Target, a DUF1659 domain-containing protein from Selenomonas (possibly a single domain of it): MRVNQTTNLRIACVTGYDYDKEVCRNINLKVNPDASDEDLLFAANTIAGLQAFPVHSIDRYDNCDLTE

Starting binder, a nanobody: QVQLVESGGGLVQPGGSLRLSCVASGFTDNPLYAFYMGWFRQAPGKEREGLSRILLYRDAKTSYSDSVKGRFTISRDNAKNTVYLQMNSLKPEDTAVYYCARSGRGRLSPDYWNYWGQGTQVTVSS

Folding the sequences together gives this model.
């Protein structure tokens, strides 16, 4: 059984390059685990428009504990 | 339907110049995201090699392979969805099929590129 669900939204933005490899800085938010992917993407894109760097990726991380 | 179409290839003498164009169509990617276009080439019997790439976001950031740095210049016209490769001081070893590509990753390795054009032949010969 899954318990103690947490969800994190990560917005990785390109801030520089090491030769041709992208260097990113992440914006991490602890978010409502019940939020839909659509709502999280909308929020992430809104935040992306409020800062200067282009978005590399948007990721959702769902974590939980397992119990019997 | 996404598409990349190269043009501007041809026959040129050593020391000459060519300007390649690549028109992108059908891409609906969010303009806030890091997307790149790039130029690659493949000579007979050789692996495809990355030459240059350009960030499509606000301030264009460019990268070049050592083999073309100083001779080739990548540029873009976002209003026309077009990228260019200005090739100067051409040598016989620049003879190859030149490909335009698009990706969400800026590395010059061909493995990181998702969309490719059909290619345009460049021949540098006396």

The site on the target spans helical residues (L41, N45, A48, G49), the stretch from A52 to I58, and a strand-and-loop patch that includes Y17, D20, K21 and E22. The nanobody meets it with its three binding loops, CDR1, CDR2 and CDR3. Residues are numbered sequentially along each chain, not by an antibody scheme. All structures and effects on binding are computed by a model, not measured. Each trial modifies the running best, initially the starting binder, and is compared with it.

## Trial 1: R58F

What happens when R58F trades a charged CDR2 side chain for an aromatic one?

Prediction: The variant ranks higher and becomes the running best. Arginine only grazes target A52, whereas phenylalanine rests against target F53 and P54, a nonpolar surface that probably suits a ring better. Binder R107 also gains contact with target D20, although binder A34 and Y57 lose contacts along target A52 to P54.

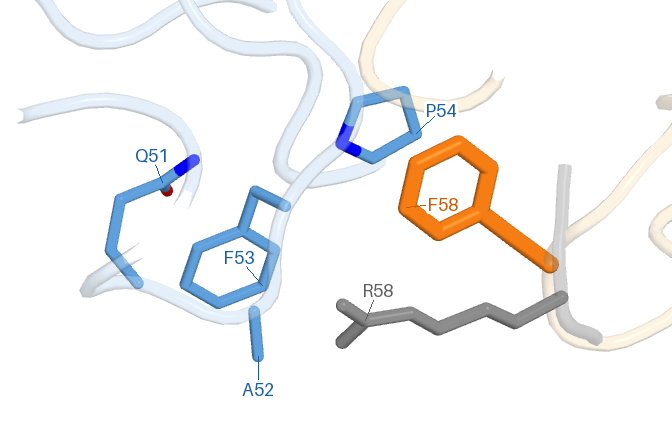
R58F beside target Q51, A52, F53 and P54, with the old side chain gray, the new one orange and target residues blue. In every panel, a dashed line is a polar contact in that particular model; some don't hold up in repeat predictions, and the text doesn't count them.

## Trial 2: Y33N

Can a small polar side chain stand in for a CDR1 tyrosine, as in Y33N?

Prediction: The replacement is expected to destabilize the complex greatly. Binder Y33 hydrogen-bonds to target N45 and lies against N45, V55 and I58. The variant cannot be placed reliably, perhaps because asparagine is too small and polar to cover the target's valine and isoleucine.

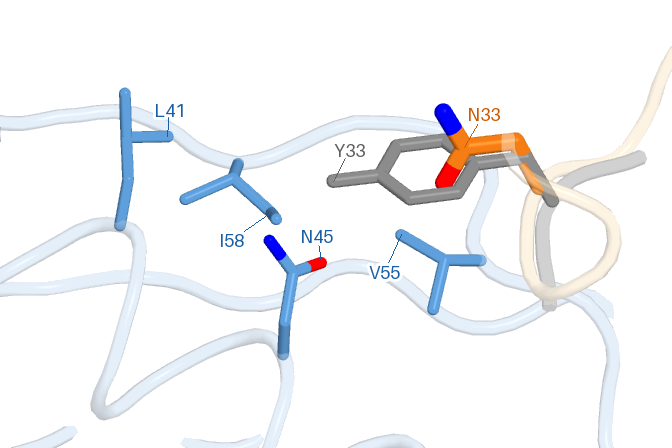
Y33N with target L41, N45, V55 and I58.

## Trial 3: N30Q+G104F

How does the binder fare with N30Q+G104F, which lengthens an amide in CDR1 and adds a ring to CDR3?

Prediction: It ranks far lower. Beforehand, binder N30 just brushes target N45, and binder G104 is similarly marginal at target E22. The variant has no dependable pose, and these faint contacts do not reveal which replacement is responsible.

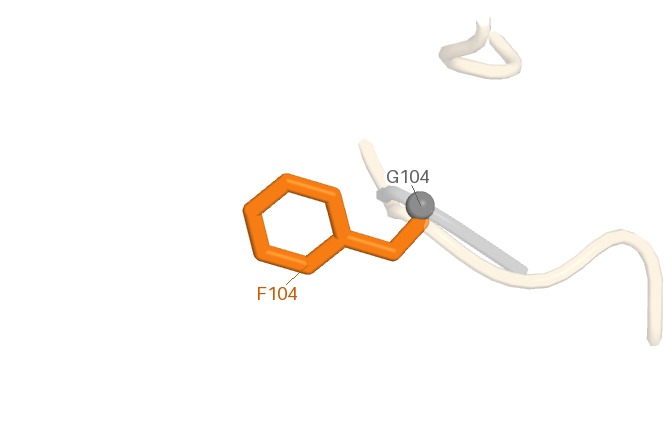
G104F, with the variant laid onto the earlier design's pose and no target residue near enough to draw.

## Trial 4: Y36W

What does a larger aromatic group do in CDR1, with Y36W?

Prediction: The effect is strongly negative. Binder Y36 sits against target Y17 and E22 and hydrogen-bonds to both. With tryptophan the binding arrangement becomes uncertain, which could reflect the extra bulk, the missing hydroxyl or both.

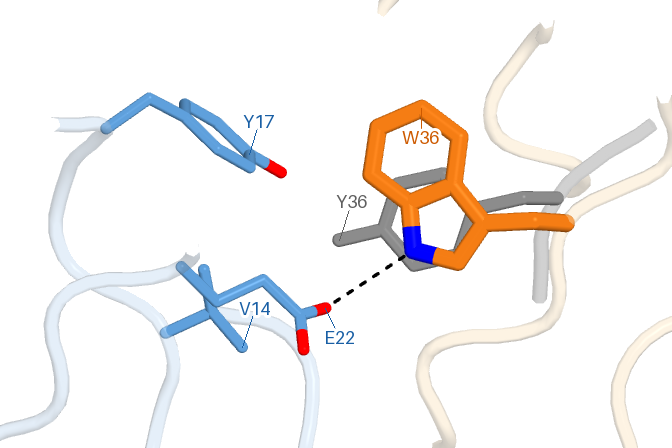
Y36W among target V14, Y17 and E22.

## Trial 5: Y36F

What if Y36F keeps the ring and removes only the hydroxyl?

Prediction: This variant also ranks far lower. Phenylalanine cannot make tyrosine's side-chain hydrogen bonds to target Y17 and E22, and no reliable pose emerges. Since the ring is unchanged, the hydroxyl appears to be what this polar patch needs.

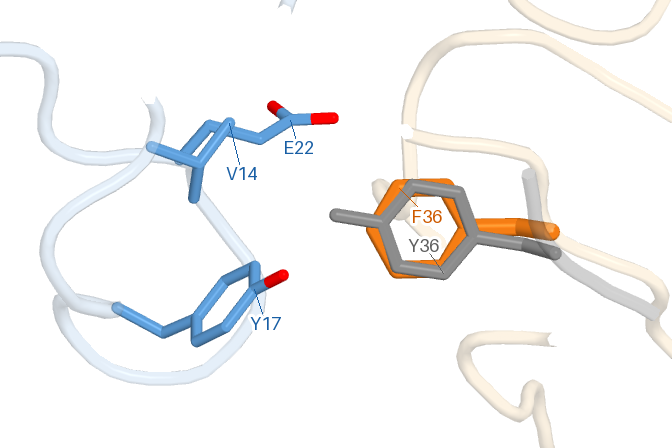
Y36F with target V14, Y17 and E22.

## Trial 6: L55Y

Does a tyrosine suit CDR2 in place of leucine, as in L55Y?

Prediction: The complex is expected to be much less stable. Binder L55 makes only glancing contact with target Y17 and P54. A longer, rigid ring may not fit there, though the variant's placement is too uncertain to show a clash.

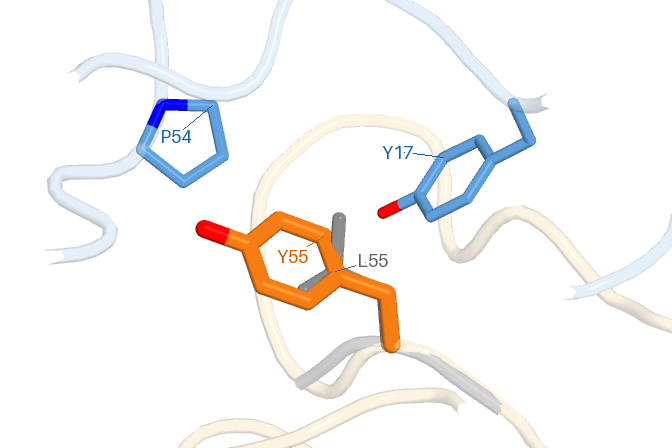
L55Y laid onto the earlier design's pose, near target Y17 and P54.

## Trial 7: L108V

What follows when L108V shortens a CDR3 side chain?

Prediction: The effect is negative. Binder L108 touches target D20 and hydrogen-bonds to it through the binder backbone, while valine holds no steady contact. The pose shifts: binder R53 leaves target Y17 and bonds to the backbone of D20, and binder Y64 and R105 lose their respective contacts with target Y19 and H56. Valine branches close to the backbone, which may alter the loop's shape.

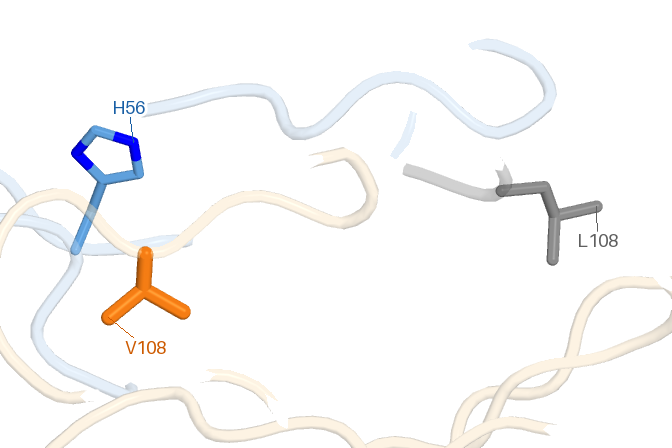
L108V with target H56, the old binder laid onto the new pose.

## Trial 8: F35H+G106A

How does F35H+G106A play out, with a more polar ring in CDR1 and an added methyl group in CDR3?

Prediction: The pair is expected to stabilize the complex, and both join R58F in the running best. Binder position 35 has no steady target contact before or after. Binder G106 only skims target D20 and E22, but A106 nestles against target Y17 and E22, and its backbone hydrogen-bonds to E22. Binder R105 gains a bond to the backbone of target H56, while some contacts with target Y19 and D20 disappear. Alanine may fill a small gap, but neither replacement is tested alone, so the credit cannot be assigned.

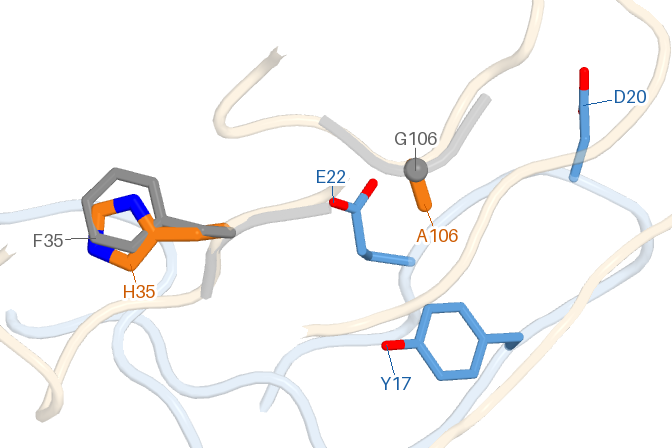
F35H+G106A with target Y17, D20 and E22.

## Trial 9: Y33F

Does the hydroxyl removed by Y33F matter?

Prediction: The rank is about the same, and the running best keeps Y33. Phenylalanine still covers target V55 and I58 but loses the contact and hydrogen bond with target N45. Binder N30 now bonds to that residue, which may compensate. Alongside Y33N, this suggests that the ring matters more than the hydroxyl here.

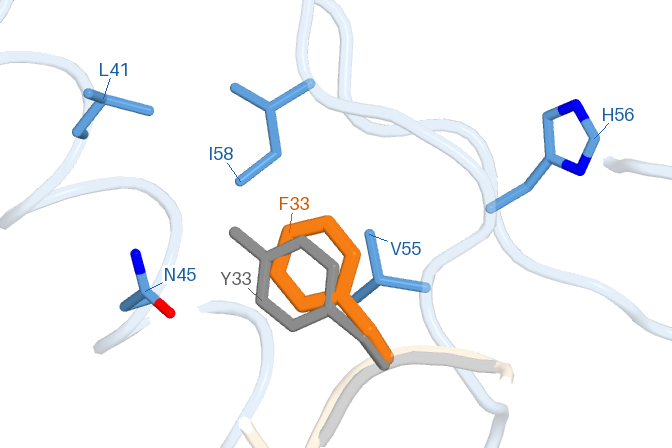
Y33F beside target L41, N45, V55, H56 and I58.

## Trial 10: L32G+Y33T

What comes of shrinking two CDR1 neighbors with L32G+Y33T?

Prediction: The design ranks far lower. Binder L32 lies on target A48 and G49 and shares a backbone hydrogen bond with target V55, while binder Y33 covers target N45, V55 and I58. The variant has no trustworthy pose. Lost nonpolar surface and a more flexible loop are plausible causes, but the two replacements cannot be separated.

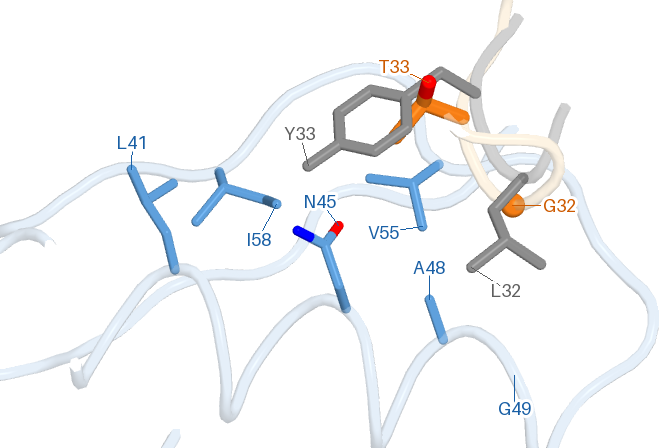
L32G+Y33T with target L41, N45, A48, G49, V55 and I58.

## Trial 11: L55F

How does L55F, a ring without tyrosine's hydroxyl, compare with leucine?

Prediction: The effect is large and negative. Leucine's light touch on target Y17 and P54 again gives way to an unresolved pose. Both aromatic replacements fare badly, which points to ring size or shape more than polarity.

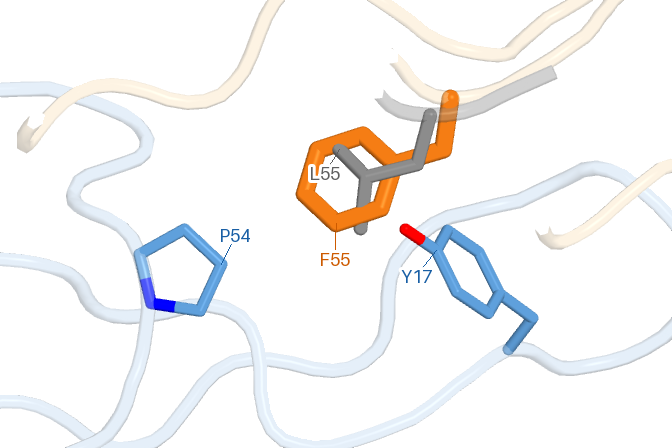
L55F near target Y17 and P54.

## Trial 12: L32Y+Y33L

Can leucine and tyrosine exchange places, as in L32Y+Y33L?

Prediction: The exchange is expected to destabilize the complex. Binder Y32 preserves leucine's contacts with target A48, G49 and V55. Binder L33, however, reaches only target V55, giving up N45 and I58. Binder N30 gains a hydrogen bond to target N45, and binder R105 loses its bond to target H56. The reduced coverage at position 33 looks the likelier cause.

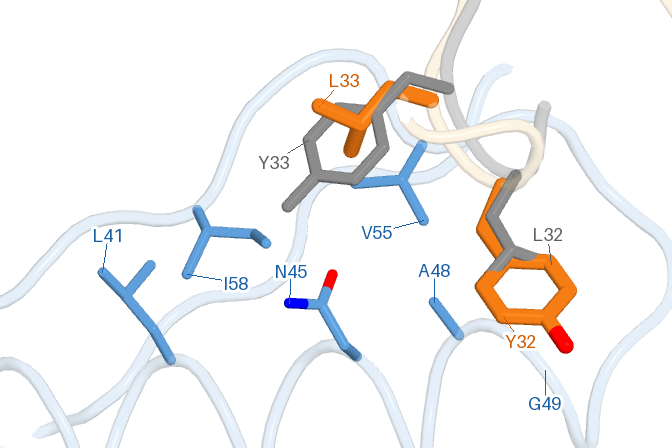
L32Y+Y33L among target L41, N45, A48, G49, V55 and I58.

## Trial 13: K61R

Does it matter which positive side chain CDR2 carries, as tested by K61R?

Prediction: The effect is roughly neutral, so K61 stays. Lysine and arginine both lean on target Y17, suggesting that either long, charged side chain can serve beside this ring.

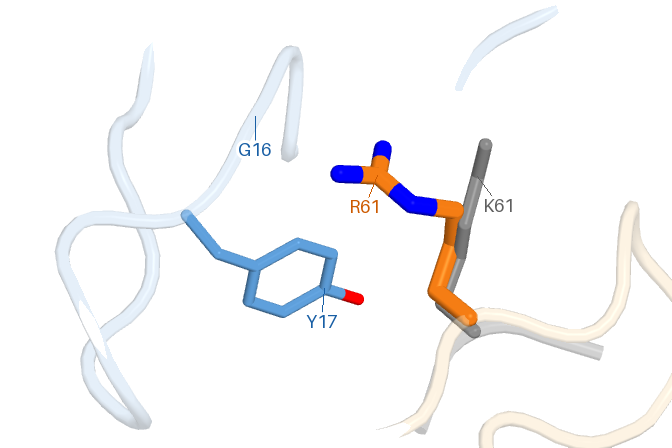
K61R beside target G16 and Y17.

## Trial 14: G104R

What happens when G104R puts a long, charged side chain into CDR3?

Prediction: The effect is positive, and G104R enters the running best. Glycine scarcely reaches target E22, whereas arginine hydrogen-bonds to the backbone of target H56. Binder Y36 loses its bond to target E22 but keeps the one to Y17. Arginine's flexibility and hydrogen-bond donors probably suit this spot; the phenylalanine tried alongside N30Q offers neither.

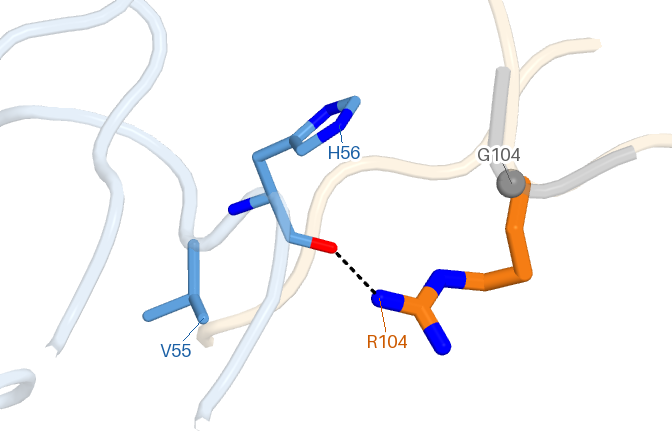
G104R with target V55 and H56.

## Trial 15: Y36F+F58I

How does this running best respond to Y36F+F58I, which removes a hydroxyl and a ring?

Prediction: The variant ranks far lower. Beforehand, binder Y36 hydrogen-bonds to target Y17, and binder F58 rests on target F53 and P54; afterward, the binder cannot be positioned with confidence. Y36F alone is very unfavorable in trial 5 and may be enough to explain this, so the effect of F58I remains unknown.

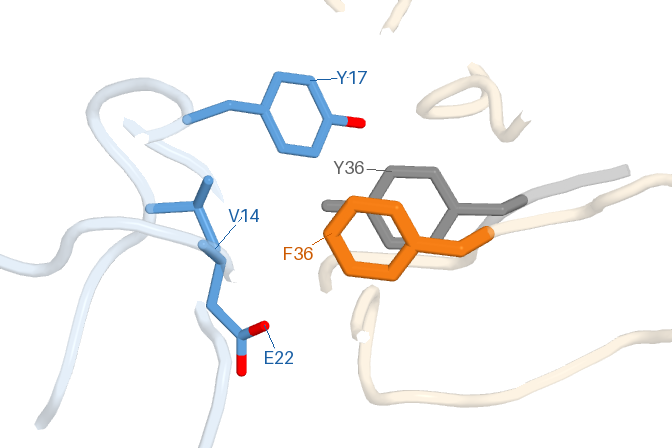
Y36F shown with target V14, Y17 and E22.

## Trial 16: L32Y

What does L32Y do when binder Y33 is left in place?

Prediction: The rank hardly changes, and the running best keeps L32. Tyrosine makes the same contacts with target A48 and G49 and the same backbone bond with target V55. This suggests that Y33L drives the loss in trial 12, although that variant lacks G104R.

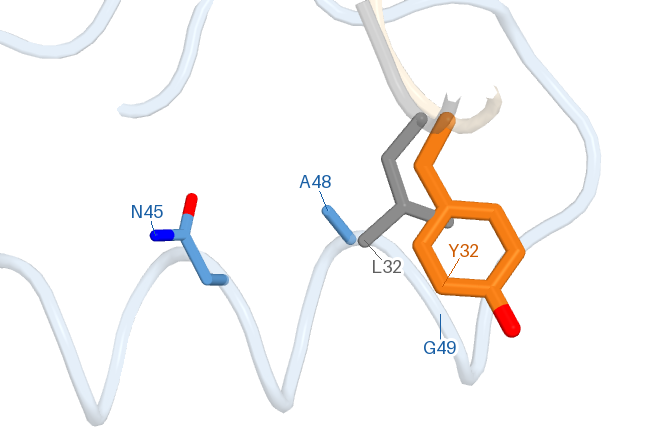
L32Y beside target N45, A48 and G49.

## The overall best and what the target favors

The best design carries F35H+R58F+G104R+G106A. It ranks far higher than the start, and its interface is predicted with confidence.

Final sequence: QVQLVESGGGLVQPGGSLRLSCVASGFTDNPLYAHYMGWFRQAPGKEREGLSRILLYFDAKTSYSDSVKGRFTISRDNAKNTVYLQMNSLKPEDTAVYYCARSRRARLSPDYWNYWGQGTQVTVSS

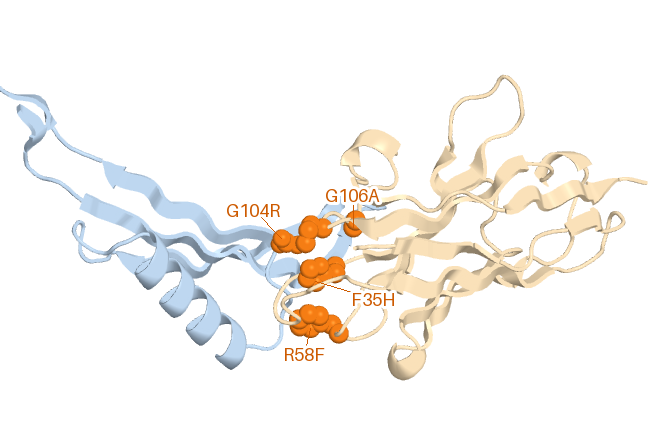
The whole final complex, with the target pale blue, the binder pale orange and side chains that differ from the start as orange spheres.

The predictions favor a binder whose CDR1 pairs its backbone with target V55, through positions 32 and 34, and presents two aromatic side chains with different jobs. Binder position 33 favors a ring, tyrosine or phenylalanine, over target V55 and I58. Position 36 favors tyrosine specifically, probably for its hydrogen bond to target Y17. Position 32 accepts leucine or tyrosine against the target helix.

In CDR2, the predictions favor phenylalanine at 58 against target F53 and P54, leucine at 55, and either lysine or arginine at 61. In CDR3, they favor arginine at 104 reaching the backbone of target H56, and leucine at 108 beside target D20. Alanine at 106, against target Y17 and E22, is supported only together with binder H35.

The choices predicted to weaken binding are aromatic rings at binder position 55, phenylalanine or tryptophan at 36, valine at 108, the pair N30Q+G104F, and asparagine or probably other nonaromatic side chains at 33.